# Minibinder mutations against inorganic pyrophosphatase

The surface this binder covers on inorganic pyrophosphatase consists of a helix near the enzyme's C-terminus and a neighboring loop near its N-terminus. All structures and binding effects described here are computed, and none has been measured.

Target sequence: MSLNHVPAGKSLPEDIYVVIEIPANADPIKYEVDKDSGAVFVDRFMSAPMFYPCNYGYVNNTLSLDGDPVDVLVPTPYPLMPGSVIRCRPVGVLKMTDESGEDAKVVAVPHSKISKEYEHIQDVGDIPELLKAQITHFFERYKELESGKWVKVDGWADVEAAKAEILQSYERAQNK

Starting binder, a helical protein of 66 residues: SMTRAEWKREAAENHPKLLERMALGEIEREPVDLFLRYVGKGDYKVAALYARMQLMHAENARRRNQ

Computed backbone of the complex, before any changes:
């Protein structure tokens, strides 16, 4: 079943749908959802023996500057299945540069209709400091053993920057 | 593509529309404050895009209630 018709959200940029590709704390397998078939493909086995610190996915119908949909990290009490879609609210963004240019990882929490556990997280300063450190550490190192690949983390930005990233990426996708 | 000046003009045109929808109870104060913060930062493209989304959602909600 195609995922091409999954909307970017109920009310952008505050209320988004995240298509999950990689479960939190799973073995280092880079799953990718094929949008046309809806199948979850194994893209590769990661060289670094590191777990993704959050569920990792994307906002459909967006186009970041690297040519892929906007990437989103979603903390949850349990790992989410690859191919699932979760309604979320953005709260911050990690900015970085890699061998392909500028990159951003939005952090979004489950919408209150899914879980009230995250209502106290409204902005980047509300994200637990250890979690931010784990996310930073992960993206700085996870490609370290892969030839020709590198990441320089530029820093964390607030919820207004996260929303701006989503809006610009949505508009970019509409104009391609 | 639109220039920075064109985005600023669009944002300026959207501001009174947002205020009208807020006065009608169709848009909350917080989104209007965020729009103004984008304008105040000089992020006119982002401000304009944000306003487009808020006005579109308010219009869709109005149509569903008619």
């Amino acid at each position: 079943m195609s995922l091409n018709h999954v909307p970017a959200g109920k009310s952008l940029p505050e209320d988004i749908y995240v298509v999950i590709e990689i479960p939190a704390n799973a073995d280092p397998i880079k799953y990718e959802v094929d949008k046309d078939s809806g199948a979850v493909f194994v893209d590769r086995f990661m060289s670094a023996p590191m777990f993704y610190p959050c569920n990792y996915g994307y906002v459909n119908n967006t186009l970041s500057l690297d040519g892929d949909p906007v990437d989103v990290l979603v903390p949850t009490p349990y790992p989410l299945m690859p191919g699932s879609v979760i309604r979320c609210r953005p709260v911050g963004v990690l900015k970085m540069t890699d061998e392909s240019g500028e990159d951003a990882k939005v952090v979004a929490v489950p919408h209150s209709k899914i879980s009230k556990e995250y209502e106290h997280i409204q902005d980047v300063g509300d994200i637990p400091e250890l979690l931010k450190a784990q996310i930073t550490h992960f993206f700085e190192r996870y490609k370290e053993l892969e030839s020709g690949k590198w990441v320089k983390v530029d820093g964390w930005a607030d919820v207004e920057a996260a929303k701006a990233e989503i809006l610009q990426s949505y508009e970019r996708a509409q104009n391609k | 593509s639109m220039t920075r000046a064109e985005w600023k003009r669009e944002a300026a045109e959207n501001h009174p529309k947002l205020l009208e929808r807020m006065a009608l109870g169709e848009i909350e104060r917080e989104p209007v404050d965020l729009f103004l913060r984008y304008v105040g930062k000089g992020d006119y493209k982002v401000a304009a895009l944000y306003a487009r989304m808020q006005l579109m959602h308010a219009e869709n909600a109005r149509r569903r209630n008619q």

At the start, the binder's second helix gathers around target Glu160. Its third helix lies along target Ala164, Leu167, Gln168 and Glu171 and reaches the loop at Leu12, Pro13 and Glu14. Each trial mutates the best design so far, called the template, and is compared with it.

Trial 1. Binder tyrosine 38 goes to leucine and lysine 45 to isoleucine. Tyr38 rests against target Glu160 and hydrogen-bonds to its backbone, while Lys45 forms a salt bridge with target Glu171. The pair seems very unfavorable to predicted binding. No reliable complex emerges. Both new side chains lack polar groups, so either lost bond could be responsible.

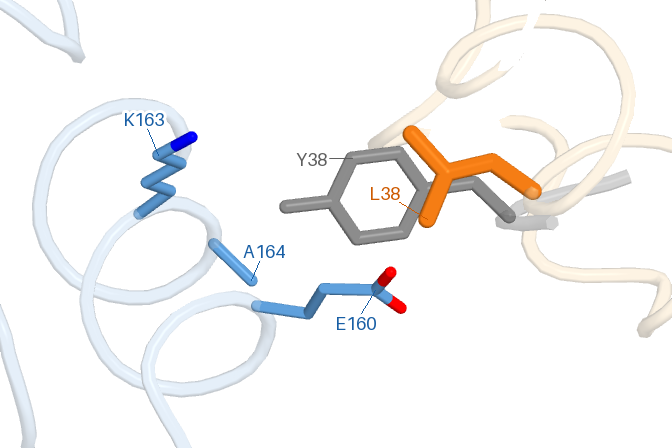
Tyrosine 38 to leucine near target Glu160, Lys163 and Ala164, with the old side chain gray, the new one orange and target residues blue. In every panel, a dashed line is a polar contact in that particular model; some don't hold up in repeat predictions, and the text doesn't count them.

Trial 2. In the binder's first helix, tryptophan 7 becomes leucine and lysine 8 becomes arginine. Neither has a lasting target contact. So mutated, the binder is predicted to bind much less strongly, and its placement becomes uncertain. Contacts do not explain this, though the large tryptophan may support the binder's own fold.

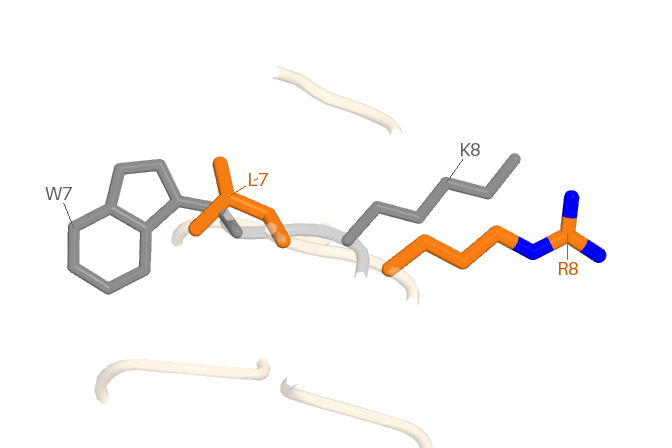
Tryptophan 7 to leucine and lysine 8 to arginine, with no target residue close enough to draw.

Trial 3. Binder valine 46 changes to asparagine and tyrosine 50 to histidine. Val46 sits against target Ala164 and Gln168; Tyr50 touches Pro13, Glu14 and Leu167 and hydrogen-bonds to Glu14. The binder ends up binding far worse in the model, with no dependable pose. More polar side chains probably suit this partly nonpolar patch poorly.

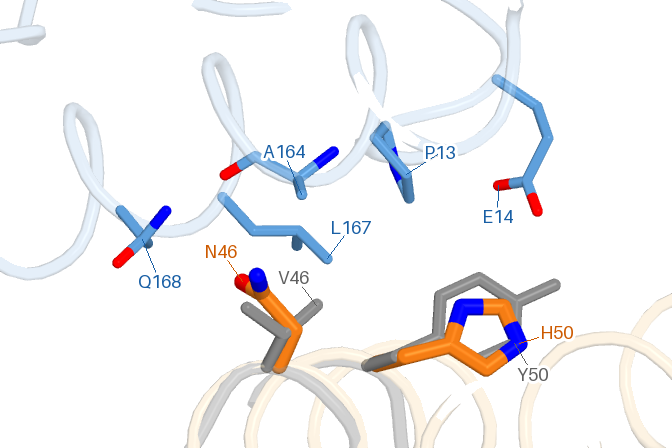
Tyrosine 50 to histidine and valine 46 to asparagine, overlaid on the earlier pose near target Pro13, Glu14, Ala164, Leu167 and Gln168.

Trial 4. The binder takes leucine 34 to tyrosine, lysine 41 to tyrosine and glutamine 54 to asparagine. Leu34 leans on target Glu160, Lys41 pairs with its charge, and Gln54 grazes the target loop. Following these mutations, the binder is expected to bind much less tightly. It finds no convincing position, perhaps because of the added bulk or the lost salt bridge.

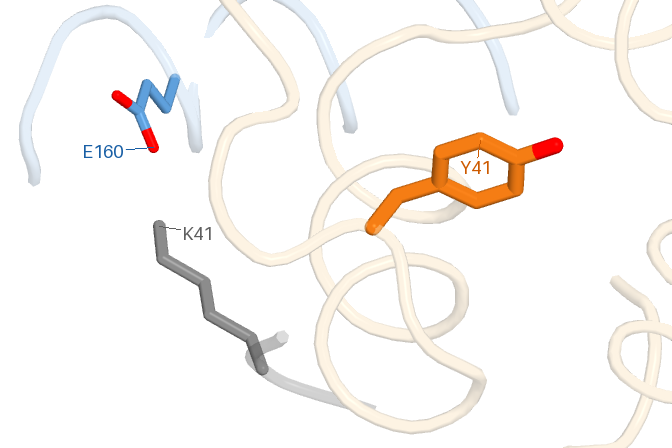
Lysine 41 to tyrosine, overlaid on the earlier pose beside target Glu160.

Trial 5. Binder leucine 49, which lies against target Leu167, Gln168 and Glu171, is mutated to lysine. In the template, this appears highly unfavorable to computed binding. No trustworthy pose remains. Although Glu171 offers an opposite charge, the site probably needs leucine's nonpolar packing more than a salt bridge.

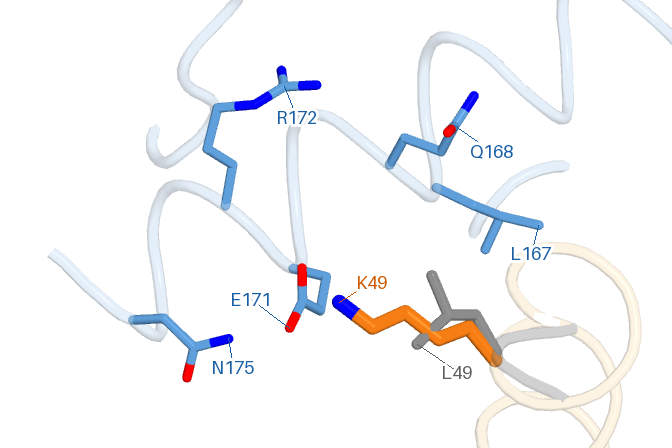
Leucine 49 to lysine, overlaid on the earlier pose near target Leu167, Gln168 and Glu171.

Trial 6. Binder alanine 12 goes to glycine in the first helix and proline 31 to lysine in the second. Neither holds a steady target contact. With both, the binder is predicted to bind more strongly, and it becomes the template. Lys31 hydrogen-bonds to target Ser11, while Gly12 stays clear of the target. Binder Met53 gains target Leu167 and Tyr170, binder Gln54 bonds to the backbone of target Leu12, and binder Leu49 lets go of Leu167. This closer seating may explain the gain, which cannot be assigned to one mutation.

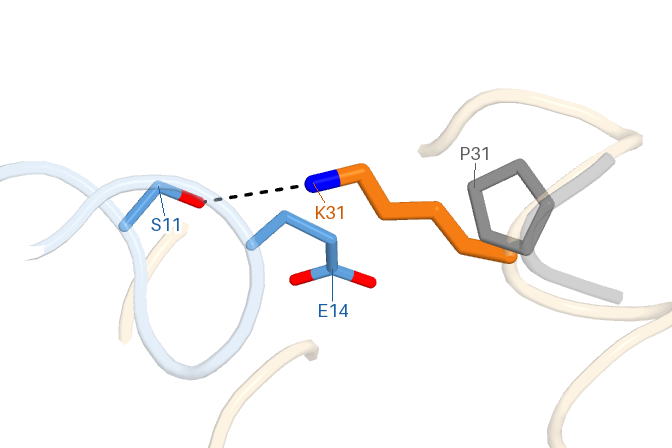
Proline 31 to lysine near target Ser11 and Glu14.

Trial 7. Binder tyrosine 38 becomes phenylalanine and glutamine 54 becomes phenylalanine. They hydrogen-bond to the target backbone at Glu160 and Leu12, respectively. Predicted binding ends up far worse, and the complex is poorly defined. A phenylalanine side chain can make neither bond, and either loss may matter.

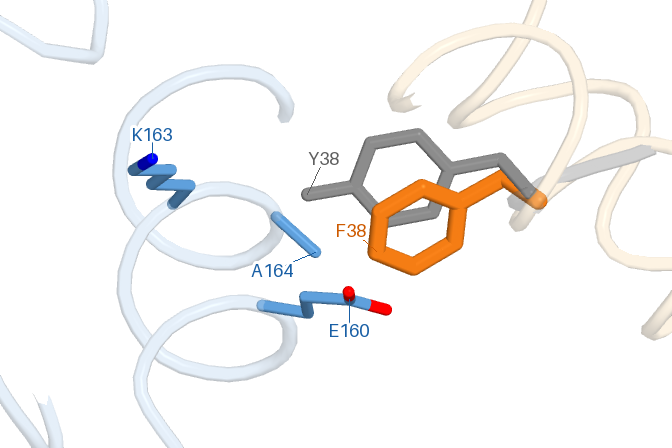
Tyrosine 38 to phenylalanine, overlaid on the earlier pose near target Glu160, Lys163 and Ala164.

Trial 8. Binder methionine 22, in the first helix and without stable target contacts, changes to glutamate. After this mutation, the binder is expected to bind more tightly, and the variant becomes the template. Glu22 makes no steady contact either, but the pose shifts. Binder Tyr38 now rests on target Pro13 and hydrogen-bonds to Glu14. Binder Lys31 loses target Ser11, and binder Leu34 and Arg37 leave target Glu160, which binder Asp43 approaches with a like charge. The effect is presumably indirect.

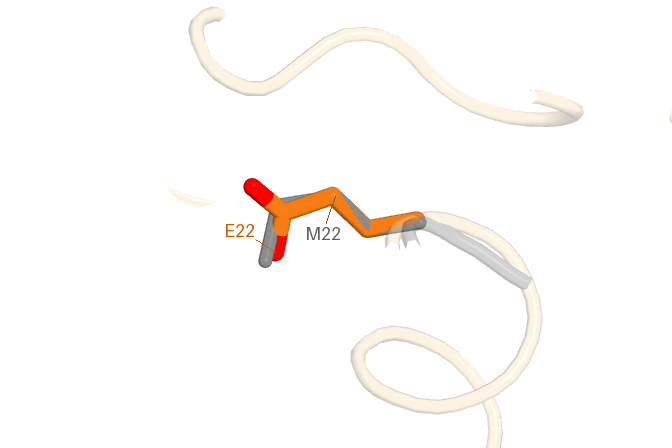
Methionine 22 to glutamate, with the old binder overlaid on the new pose and no target residue close enough to draw.

Trial 9. Binder leucine 34, now just brushing target Glu14, is mutated to glutamine. This seems strongly unfavorable to modelled binding. The pose moves again: binder Gln34 and Tyr38 hydrogen-bond to target Glu160, and binder Lys31 forms a salt bridge with Glu14. Tyr38 gives up Pro13 and Glu14, a loss the new polar contacts apparently cannot offset.

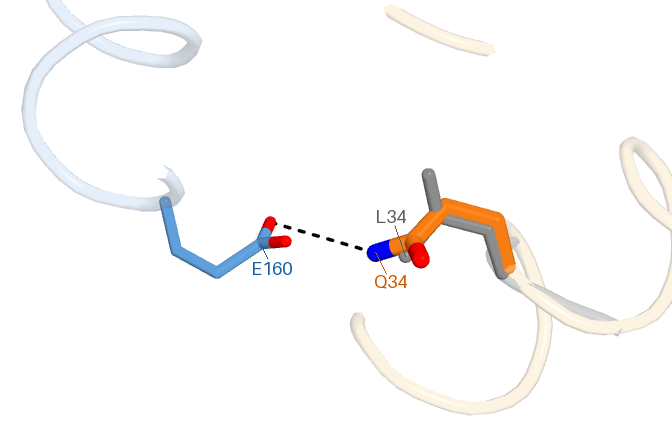
Leucine 34 to glutamine beside target Glu160, with the old binder overlaid on the new pose.

Trial 10. The binder takes asparagine 14 to leucine, leucine 34 to glutamine and aspartate 43 to alanine. Asn14 has no lasting target contact, Leu34 brushes target Glu14, and Asp43, in a loop, presses against the equally negative target Glu160. The binder is predicted to bind more strongly, and all three mutations enter the template. Ala43 keeps the packing without the charge, Gln34 only skims Glu14, and Leu14 stays off the target. Binder Lys41 comes near target Lys163, a like charge. Relieving the acid pair is a plausible cause, though it is not tested alone. Given trial 9, the effect of Gln34 appears to depend on context.

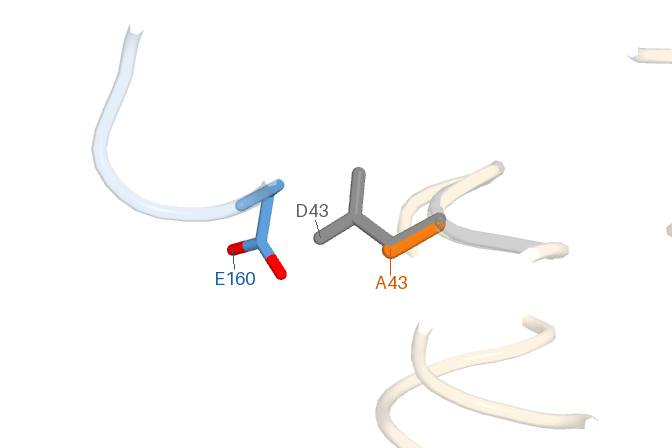
Aspartate 43 to alanine beside target Glu160.

Trial 11. Binder lysine 41 goes to histidine and valine 46 to lysine. Lys41 is near target Lys163, and Val46 nestles among Glu160, Lys163 and Ala164. The variant ends up binding much worse by prediction, with no credible pose. A long, charged residue at 46 may crowd the target helix and repel Lys163.

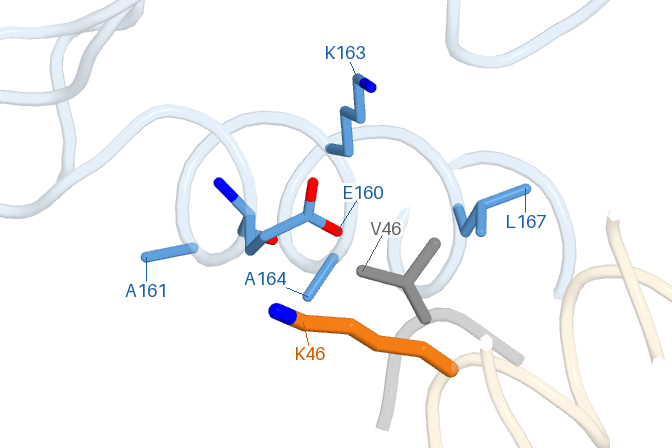
Valine 46 to lysine near target Glu160, Lys163, Ala164 and Leu167.

Trial 12. Binder tyrosine 50, whose ring lies on target Pro13, becomes serine. Following this mutation, the binder is expected to bind less tightly. Ser50 scarcely reaches target Leu167, and binder Lys31 regains its bond to Ser11. Serine is probably too small to replace the ring's packing against proline.

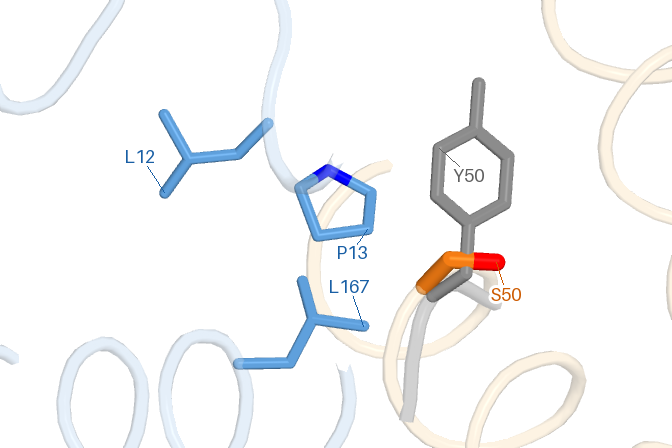
Tyrosine 50 to serine near target Leu12, Pro13 and Leu167.

Trial 13. Binder tyrosine 38 changes to isoleucine. The tyrosine covers target Pro13 and Glu14 and hydrogen-bonds to the latter. The swap appears very unfavorable to predicted binding, leaving no reliable complex. Isoleucine has neither the flat ring nor the hydroxyl, and likely cannot hold the loop.

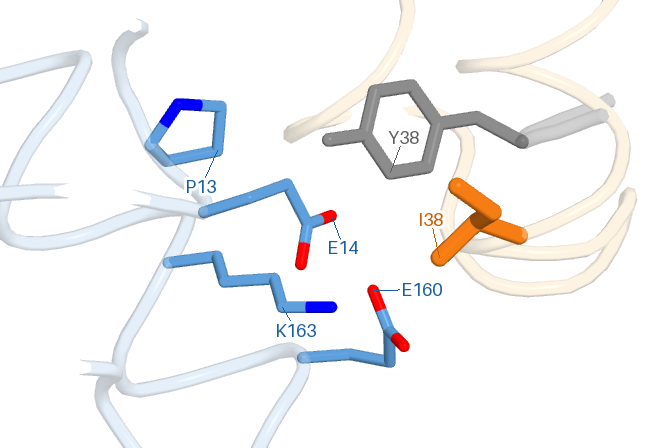
Tyrosine 38 to isoleucine, overlaid on the earlier pose near target Pro13, Glu14, Glu160 and Lys163.

Trial 14. Binder valine 46 becomes isoleucine and methionine 53 becomes glutamine. Val46 meets target Glu160, Lys163 and Ala164; Met53 meets Leu12, Leu167 and Tyr170. With these mutations, the binder is predicted to bind far less strongly. Ile46 additionally reaches Leu167. Gln53 keeps Tyr170 and bonds to the Leu12 backbone but no longer packs on either leucine. Binder Tyr38 loses target Pro13, and binder Ala43 loses Glu160. Polarity at 53 or extra bulk at 46 could be unseating the binder.

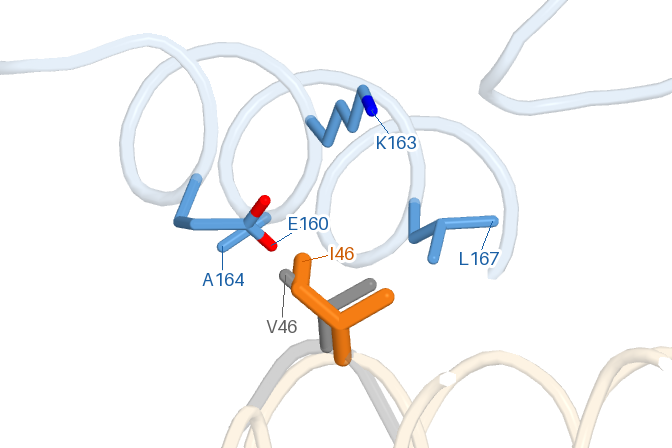
Valine 46 to isoleucine near target Glu160, Lys163, Ala164 and Leu167.

Trial 15. Binder lysine 31, in slight contact with target Ser11, is mutated to leucine. The binder ends up binding about as well as before in the model, and the template keeps lysine. Leu31 has no steady contact, suggesting that this edge position contributes little in the current pose.

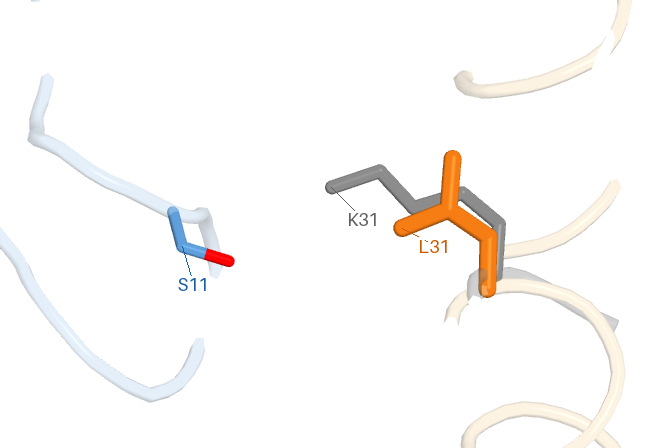
Lysine 31 to leucine near target Ser11.

Trial 16. The binder takes lysine 45 to alanine, tyrosine 50 to tryptophan and arginine 52 to phenylalanine. Lys45 touches target Ala164, Tyr50 touches Pro13, and Arg52 forms a salt bridge with Glu171. Afterward, the binder is expected to bind much less tightly and cannot be placed with confidence. Reduced packing, an oversized ring and the lost charge pair are all possible causes.

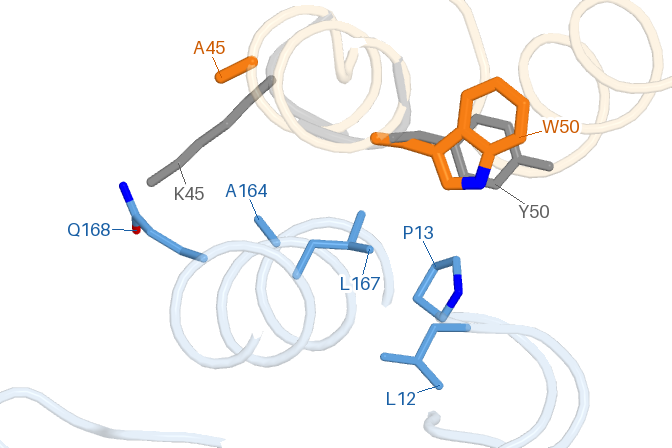
Tyrosine 50 to tryptophan and lysine 45 to alanine, overlaid on the earlier pose near target Pro13, Ala164 and Leu167.

Trial 17. Binder leucine 49 goes to lysine and methionine 53 to phenylalanine. Leu49 lies on target Ala164, Leu167 and Gln168, and Met53 on Leu12, Leu167 and Tyr170. The pair seems highly unfavorable to computed binding. The binder docks differently, with Lys49 at target Leu63 and the Gly67 backbone, and Phe53 on Asn61, Leu63 and Ala173. Trial 5 suggests that the lysine alone could disrupt the original site.

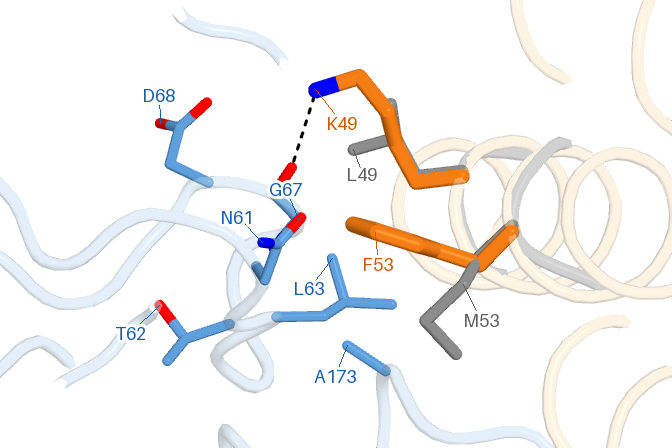
Leucine 49 to lysine and methionine 53 to phenylalanine near target Asn61, Leu63, Gly67 and Ala173, with the old binder overlaid on the new pose.

Trial 18. Binder tyrosine 38, packed on target Pro13 and bonded to Glu14, becomes lysine. So mutated, the binder is predicted to bind much less strongly. Lys38 forms a salt bridge with Glu14 and binder Met56 gains target Tyr170, but neither position 38 nor binder Tyr50 now packs on Pro13. As with isoleucine, the missing ring is a likely cause.

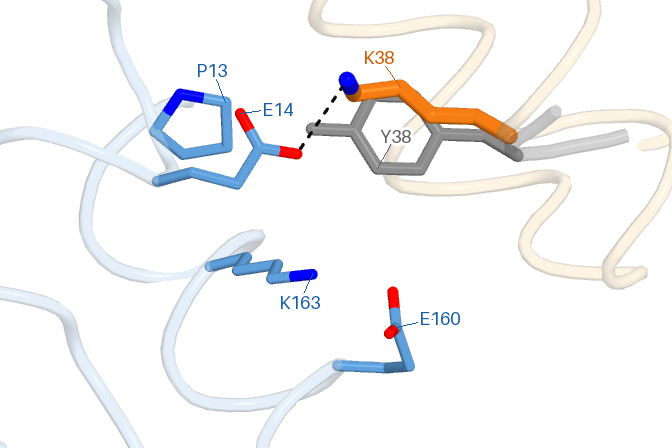
Tyrosine 38 to lysine near target Pro13, Glu14, Glu160 and Lys163.

The best design is the template from trial 10, with a confidently modelled interface and far better predicted binding than the start. It carries alanine 12 to glycine, asparagine 14 to leucine, methionine 22 to glutamate, proline 31 to lysine, leucine 34 to glutamine and aspartate 43 to alanine.

Final binder: SMTRAEWKREAGELHPKLLEREALGEIEREKVDQFLRYVGKGAYKVAALYARMQLMHAENARRRNQ

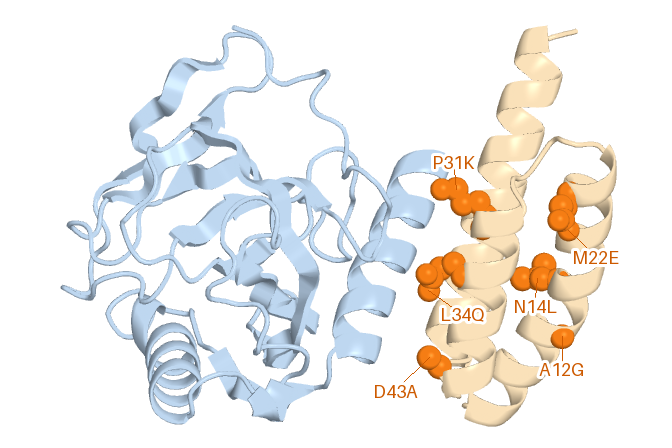
The whole final complex, with the target pale blue, the binder pale orange and side chains that differ from the start as orange spheres.

Against this target, the predictions favor a nonpolar stripe on the binder's third helix: a compact Val46 by target Ala164, Leu49 on Leu167 and Gln168, and a flexible Met53 among Leu12, Leu167 and Tyr170. The evidence is clearest for Leu49, since 46 and 53 change only alongside other mutations. At the target loop, they favor tyrosines at binder positions 38 and 50, both covering Pro13 and the former bonding to Glu14. Around the edge, the best model has a small, neutral residue at binder position 43 beside target Glu160, binder Arg52 paired with target Glu171, and binder His57 bonded to target Tyr170. Position 31 accepts lysine or leucine. The predictions argue against putting charged or polar residues in the stripe, removing either tyrosine ring, or trading packing for an extra salt bridge or hydrogen bond.